# A nanobody against a dimeric dUTPase from Clostridium

A phenylalanine in a loop of the target offers a greasy aromatic surface at a site formed by both helices and loops. The target is a dimeric dUTPase from Clostridium, of the all-alpha NTP pyrophosphatase (MazG) superfamily, possibly represented here by one domain. All structures and binding effects are computed, not measured, and may be mistaken.

Target: MHIAKLFEIESKSDNKLFIDNSLSEYKIIARKHVQLHIALSDLASETKCYQYWIGKQKKLNADAILDKYIYCLKHIISLGLYNSYNDIDEIEIEPSEYCLSDQFLNLYIDINDLVISPSKDHFITLIEDYLSLGISLGFTEELITDSFSNCKKQLAL

Starting nanobody: EVQLVESGGGLVQPGGSLRLSCTASGMSSNPLIMGWYRQAPGNQRELAATILGKDVPNYADSVKGRFTISRDKNTVYLQMNSLKPEDTAVYYCHLEFLSSDSGIIDYWGQGTQVTVSS

The two are predicted to dock like this:
Amino acid sequence: MHIAKLFEIESKSDNKLFIDNSLSEYKIIARKHVQLHIALSDLASETKCYQYWIGKQKKLNADAILDKYIYCLKHIISLGLYNSYNDIDEIEIEPSEYCLSDQFLNLYIDINDLVISPSKDHFITLIEDYLSLGISLGFTEELITDSFSNCKKQLAL
Amino acid sequence: EVQLVESGGGLVQPGGSLRLSCTASGMSSNPLIMGWYRQAPGNQRELAATILGKDVPNYADSVKGRFTISRDKNTVYLQMNSLKPEDTAVYYCHLEFLSSDSGIIDYWGQGTQVTVSS
């Protein structure tokens, strides 16, 4: 997948955030991490993969799953830009053998590893695992790239 | 061309079991959702069971605990246990996926009859 295109699209976003200047850089990074956990959790919530019980009939919404997938992807790409990890051209996406719930657990670990030990290698692991989740959801590289390009949502929303 | 091949229907006594299968072919990508809808005479088609990805099932309240859905790649199975007369219906295989050109796309099987009668 051509990740450099995603970095370019996100870096050229016209939407600016009014940053709280009373926050230190470390507090800004911590809040970006919390926001990324929230975005990932919103996607997990939409899939209902957390339910270990047989509950009421669910209404699954494919468009909502895709929208939350792309929103979380925008947060990952934005984090890469902020930390200057954007010199990656392409990532080969490997299909995952894990179920959705295990993939989400691994993604939470990947986010925490990146916060505890910031590195390009940890960022690459996070985005590789996140793109593999997209394949598990039945999304093609074309669908992901086109949806990312057409998304106008601000990251704060 | 997308094709859905259904099998496993038939006549069974109350309390009996049947296993439906549906194999999808001719797709350019994996389906997001696969599963089964059912339609009894005079009623609207309703969800029986669907599965998201490999492992996130969704059941109608009327079949919970009796039906089990599973998926292996492009084949979906519905194990129907403790069958009741009210489970009598035509069962339609259904798949749903997203396309960048067309949005949500769904396909339906031709249907397989399940009859539960003493």
């Amino acid at each position: 997948m051509h990740i450099a295109k995603l970095f370019e699209i996100e870096s050229k976003s016209d939407n600016k955030l009014f940053i709280d200047n009373s926050l230190s850089e470390y507090k800004i990074i911590a809040r970006k991490h919390v926001q990324l956990h929230i975005a990932l959790s919103d996607l997990a919530s939409e899939t209902k993969c957390y339910q270990y019980w047989i509950g009421k009939q669910k209404k699954l919404n494919a468009d909502a799953i895709l929208d939350k997938y792309i929103y979380c992807l925008k947060h990952i790409i934005s984090l890469g830009l902020y930390n200057s990890y954007n010199d990656i051209d392409e990532i080969e996406i490997e299909p995952s053998e894990y179920c959705l719930s295990d993939q989400f657990l691994n993604l939470y670990i990947d986010i925490n590893d990146l916060v505890i030990s910031p590195s390009k290698d940890h960022f690459i692991t996070l985005i590789e695992d996140y793109l593999s989740l997209g394949i598990s959801l039945g999304f093609t590289e074309e669908l992901i790239t086109d949806s990312f390009s057409n998304c106008k949502k601000q990251l704060a929303l | 061309e997308v094709q859905l091949v259904e099998s496993g229907g038939g006549l069974v006594q109350p309390g009996g079991s049947l296993r439906l299968s549906c194999t999808a072919s001719g797709m350019s990508s994996n389906p997001l959702i696969m599963g089964w809808y059912r339609q009894a005479p005079g009623n609207q088609r309703e969800l029986a069971a669907t599965i998201l990805g490999k492992d996130v099932p969704n059941y109608a309240d009327s079949v919970k605990g009796r039906f089990t859905i599973s998926r292996d790649k492009n084949t979906v199975y519905l194990q129907m246990n403790s069958l009741k007369p009210e489970d009598t219906a035509v069962y339609y295989c259904h798949l749903e996926f997203l396309s960048s050109d067309s949005g949500i796309i769904d396909y339906w099987g031709q249907g397989t009859q399940v009859t539960v009668s003493s």

Numbering is sequential along each chain, and residues belong to the binder unless identified as the target's. Initially, CDR2 lies along target residues including T47, K58 and L100, while CDR1 and CDR3 meet around target A62. Each step modifies the baseline, the best design so far.

1. All told, the L32F/G53L/N58Q variant is predicted to bind more weakly. In the baseline, L32 rests on target A62 and L137, G53 grazes target S136, and N58 hydrogen-bonds to the backbone of target K58. All three side chains grow, so crowding is plausible, but the variant has no reliable pose to confirm it.

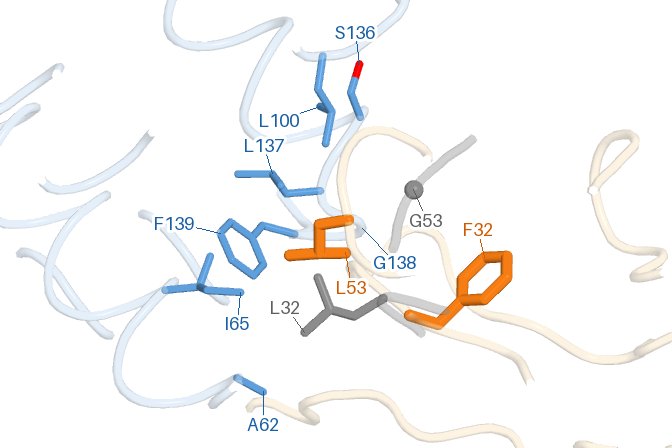
G53L and L32F laid onto the earlier pose near target A62, L100 and L137, with old side chains gray, new ones orange and target residues blue. Dashes in these pictures mark polar contacts in a single prediction; a bond that most other predictions lack is treated as absent in the text.

2. With S29F/K54Q/S100T/I104T, the binder likely ranks alongside the baseline. In CDR3, T100 adds target E142 to its contacts with L143 and D146, and T104 trades nonpolar packing for a hydrogen bond to target D63. F29 and Q54 only brush the surface. The exchanges appear to balance, and none is kept.

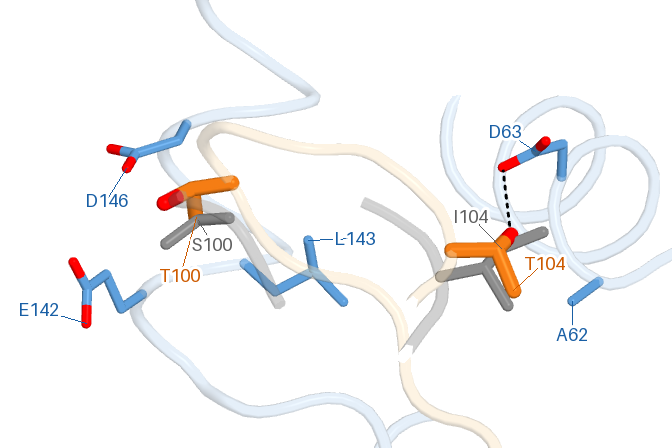
S100T and I104T with target A62, D63, E142, L143 and D146.

3. For L98F/I104L, the prediction is that binding improves. L98 already lies against target A62, L66 and F139; phenylalanine keeps these and reaches target D63 and L143 too. L104 touches the same residues as isoleucine did. A broad ring filling a largely hydrophobic patch is the likelier explanation, though the two replacements are not separated. Both enter the baseline.

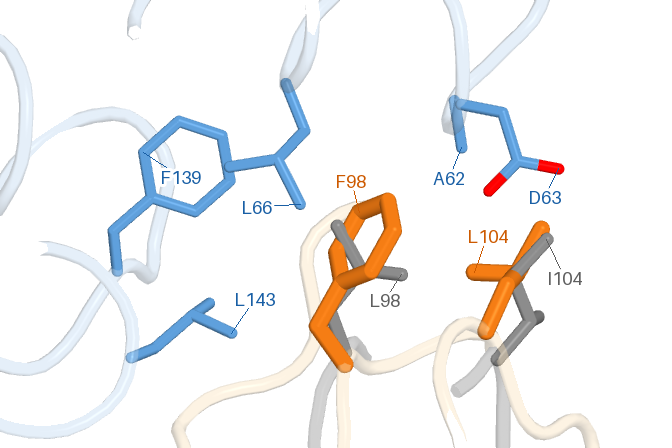
L98F and I104L with target A62, D63, L66, F139 and L143.

4. The replacements L32S/L52R/G53V/S99H leave predicted binding far weaker, with no dependable pose. L52 had nestled against target T47, L60 and I65, a mostly nonpolar surface ill suited to arginine's charge. Serine also removes most of the hydrocarbon at position 32. Either could matter, as could the added bulk at 53 and 99, where the baseline makes little or no contact.

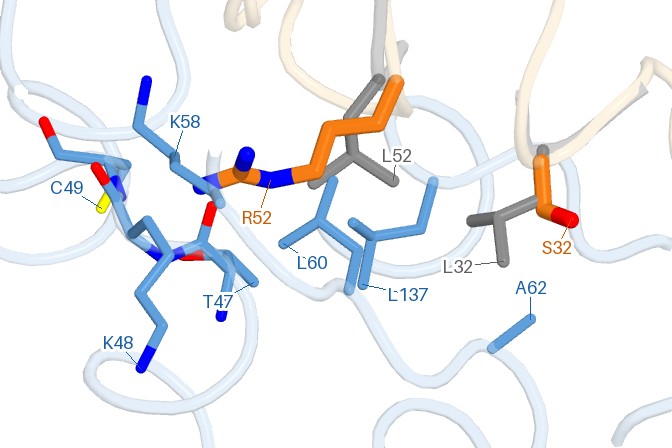
L52R and L32S laid onto the earlier pose near target T47, L60, A62 and L137.

5. Overall, the L32R/L52V/Y59F/F98L variant is expected to bind much more weakly. No convincing pose emerges. Arginine brings charge to the position facing target A62 and L137, valine shortens the side chain at 52, and leucine gives up the wider reach of F98. Y59 had only skimmed target Q57. With three hydrophobic contacts disturbed together, the loss cannot be apportioned.

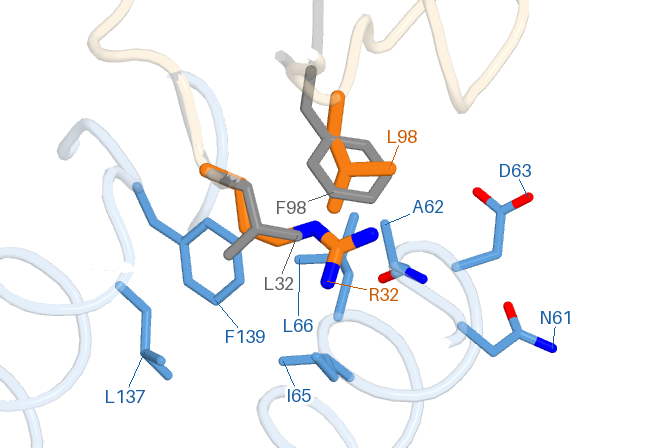
F98L and L32R laid onto the earlier pose near target A62, L66, L137 and F139.

6. With N30R/L32V, the binder likely ranks above the baseline. Both CDR1 positions actually touch less: V32 keeps target A62 but leaves L137, and R30 merely grazes target G138, where asparagine had packed. A smaller nonpolar residue may let the loop settle more comfortably, but the contacts do not explain the gain. The pair is carried forward.

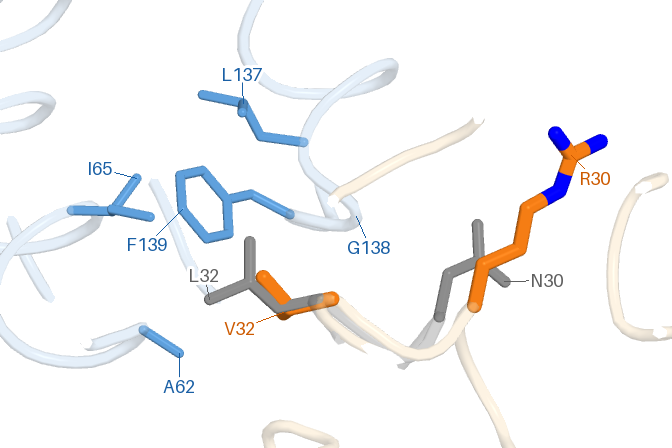
L32V and N30R with target A62, L137, G138 and F139.

7. The forecast for D55V/N58Q is that binding deteriorates. V55 lies against target L100 and S136 but cannot supply aspartate's side-chain hydrogen bond to the L100 backbone. The longer Q58 bonds to the backbone of both target K58 and L60, while L52 and V56 lose target T47 and C49, respectively. The added bond apparently fails to compensate for a displaced CDR2.

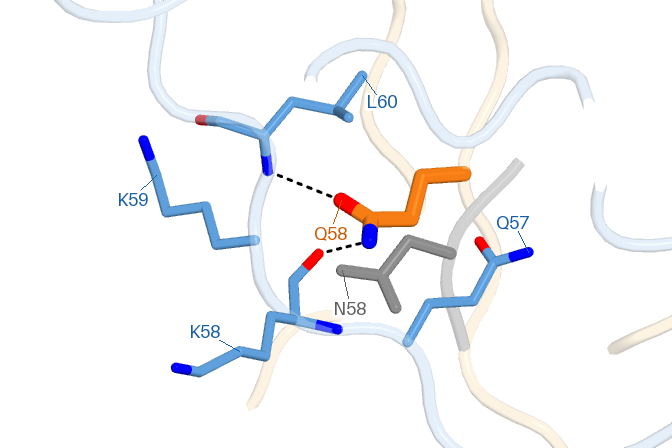
N58Q with target Q57, K58, K59 and L60.

8. Under S28R/I33L/L104R, computed binding is weakened relative to the baseline. R104 forms a salt bridge with target D63 but lets go of target A62. Positions 28 and 33 keep their previous partners. An exposed ion pair often earns little because both charges must shed water, which may be why this variant falls behind.

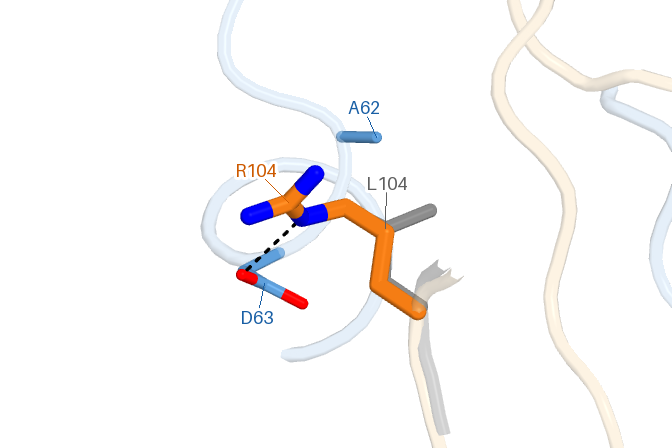
L104R with target A62 and D63.

9. All told, L52Q/E96D is predicted to bind far more weakly, and its pose is uncertain. E96 had only glanced off target A62, whereas L52 sat among target T47, I65 and L100. Placing a polar amide in that greasy setting is the more obvious suspect, although shortening the acid at 96 could also unsettle CDR3.

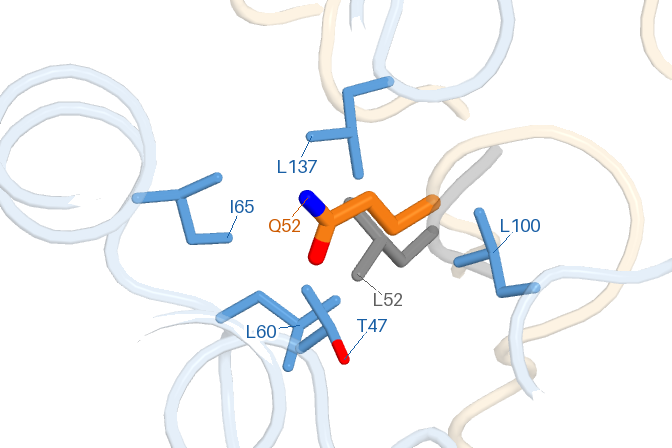
L52Q with target T47, L60, I65, L100 and L137.

10. With S28T/S29G/R30T/F97Y, the binder is expected to rank level with the baseline. Positions 28 to 30 make at most fleeting contact with target G138 and T140, before and after, and neither aromatic residue at 97 engages the target. This rim of the interface seems tolerant. The baseline stands.

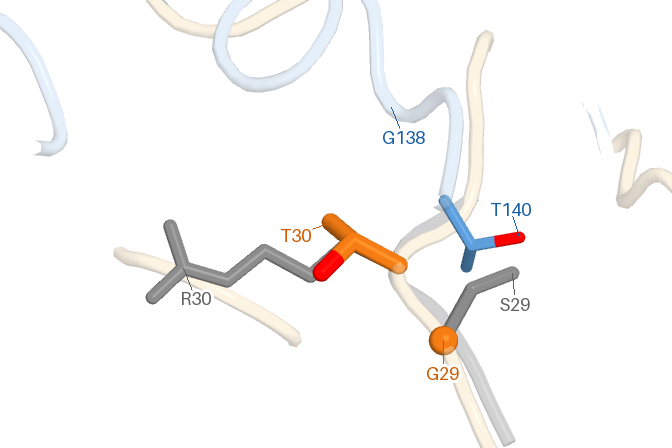
S29G and R30T with target G138 and T140.

11. For S29G/G53A/S99T, the modelled result is better binding. Alanine's methyl group packs against target L100, where glycine had only brushed target S136. G29 and T99 remain marginal. Elsewhere, V32, L52 and V56 gain target contacts, though D61 loses a hydrogen bond. A small gap may be filled at 53, one that the leucine and valine tried earlier perhaps overfill. All three replacements are retained.

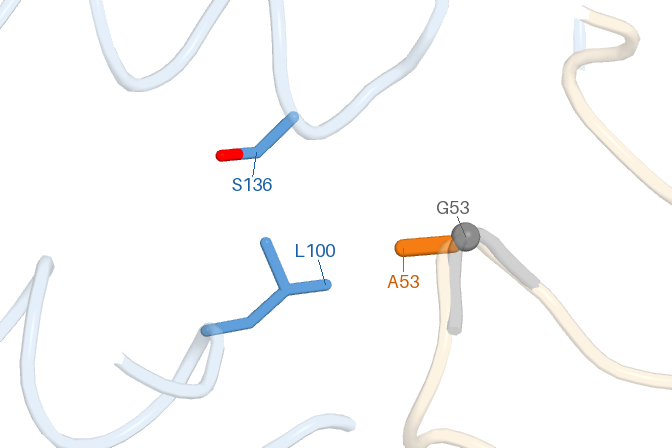
G53A with target L100 and S136.

12. The replacements S28T/K54P/S100A/D106Q strengthen predicted binding. P54 gives up lysine's hydrogen bond to the target E97 backbone and lies against target L100 and S136. Nearby, A53 gains target L137 and V56 gains target L100, although some packing on target A62 and L60 is lost. A100 meets target E142, while positions 28 and 106 stay peripheral. Proline may help by stiffening CDR2 and offering a nonpolar ring. This set becomes the baseline.

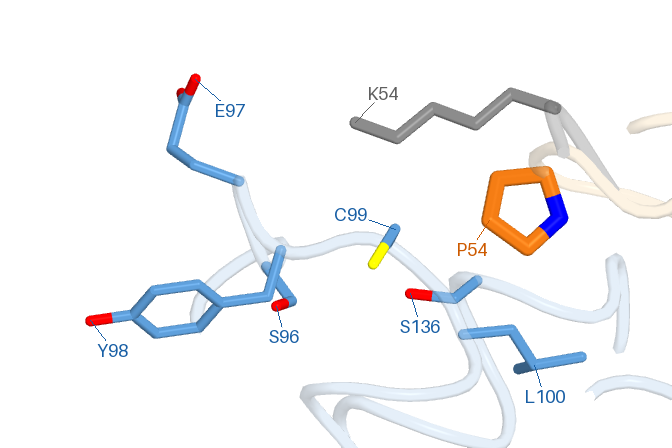
K54P with target S96, E97, L100 and S136.

13. Taken together, V32L/L52V/N58F is computed to bind much more weakly. V52 leaves target T47 and I65 for L60, and L32 moves from target F139 to A62, I65 and L137. F58 lies against target K48, Q57 and L60, but its ring cannot hydrogen-bond to the target K58 backbone. D61 and S102 lose hydrogen bonds as well. The new packing seems a poor substitute for these specific interactions.

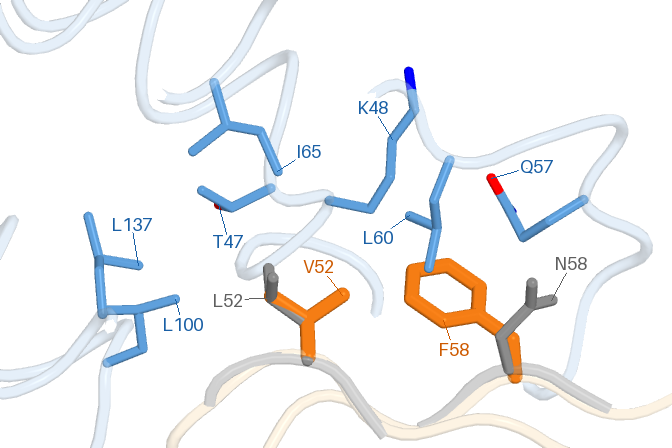
N58F and L52V with target T47, K48, Q57, L60 and I65.

14. With N58D/S102I, the binder likely ranks about even with the baseline. Aspartate, close to asparagine in shape, keeps the backbone hydrogen bond to target K58 and adds one to K59. Isoleucine forfeits the bond from S102 to target S147. Gain and loss may cancel, and neither replacement is adopted.

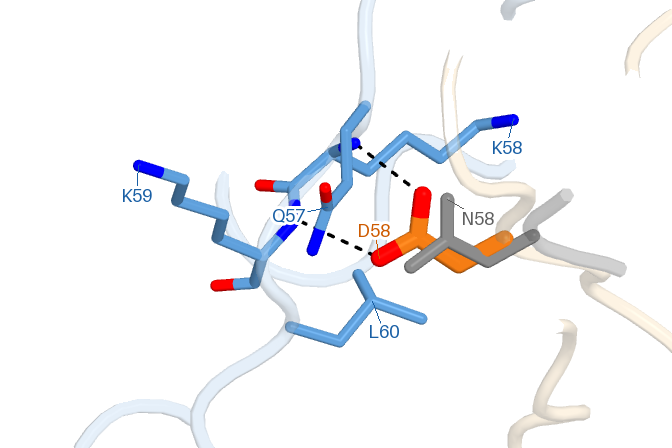
N58D with target Q57, K58, K59 and L60.

15. The prediction for R30Y/V56H is that binding deteriorates sharply. Y30 still touches target G138 but lacks the hydrogen bond that R30 now makes to the target S136 backbone. H56 bonds to the target K48 backbone and keeps C49, yet leaves target L100, and D55 loses its own bond to that residue. The larger, polar ring may pry this part of CDR2 away.

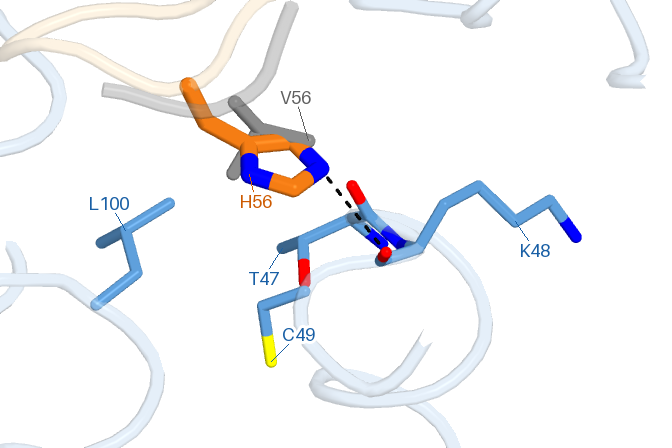
V56H with target T47, K48, C49 and L100.

The best design is that of step 12, which also carries the replacements from steps 3, 6 and 11. It is predicted to bind far better than the starting nanobody, with a confidently modelled interface.

Final nanobody: EVQLVESGGGLVQPGGSLRLSCTASGMTGRPVIMGWYRQAPGNQRELAATILAPDVPNYADSVKGRFTISRDKNTVYLQMNSLKPEDTAVYYCHLEFFTADSGLIQYWGQGTQVTVSS

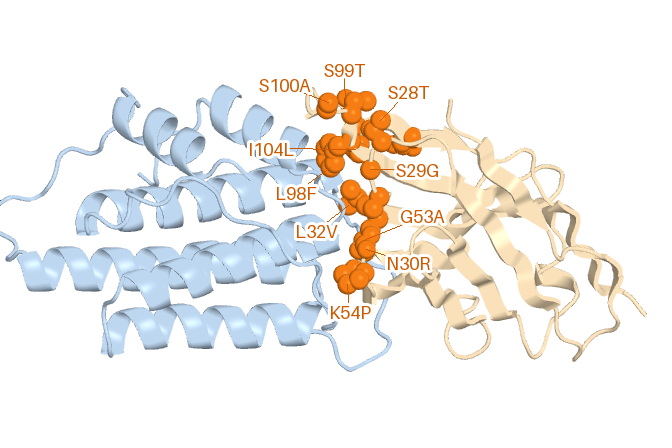
The final complex, with the target pale blue, the binder pale orange and side chains that differ from the start as orange spheres.

The predictions favor two hydrophobic anchors, with the caution that replacements were always tested in groups. One is F98, an aromatic ring against target A62, L66, F139 and L143, flanked by nonpolar V32 and L104. The other is CDR2, with L52 on target T47 and I65 and the compact A53, P54 and V56 around target L100 and L137. Short polar side chains suit the target's exposed backbone: D55 at target L100, and asparagine or aspartate at 58 facing target K58. R30 adds a bond to the target S136 backbone, while positions 28 and 29 appear permissive.

The predictions disfavor exchanging L52 for a shorter, polar or charged residue, putting anything larger than alanine at 53, and placing aromatic, polar or charged side chains at 32. Variants with a ring at 56 or 58, or arginine at 104, also fall behind. A new hydrogen bond or salt bridge seems a poor bargain on this target when it displaces well-fitted nonpolar packing.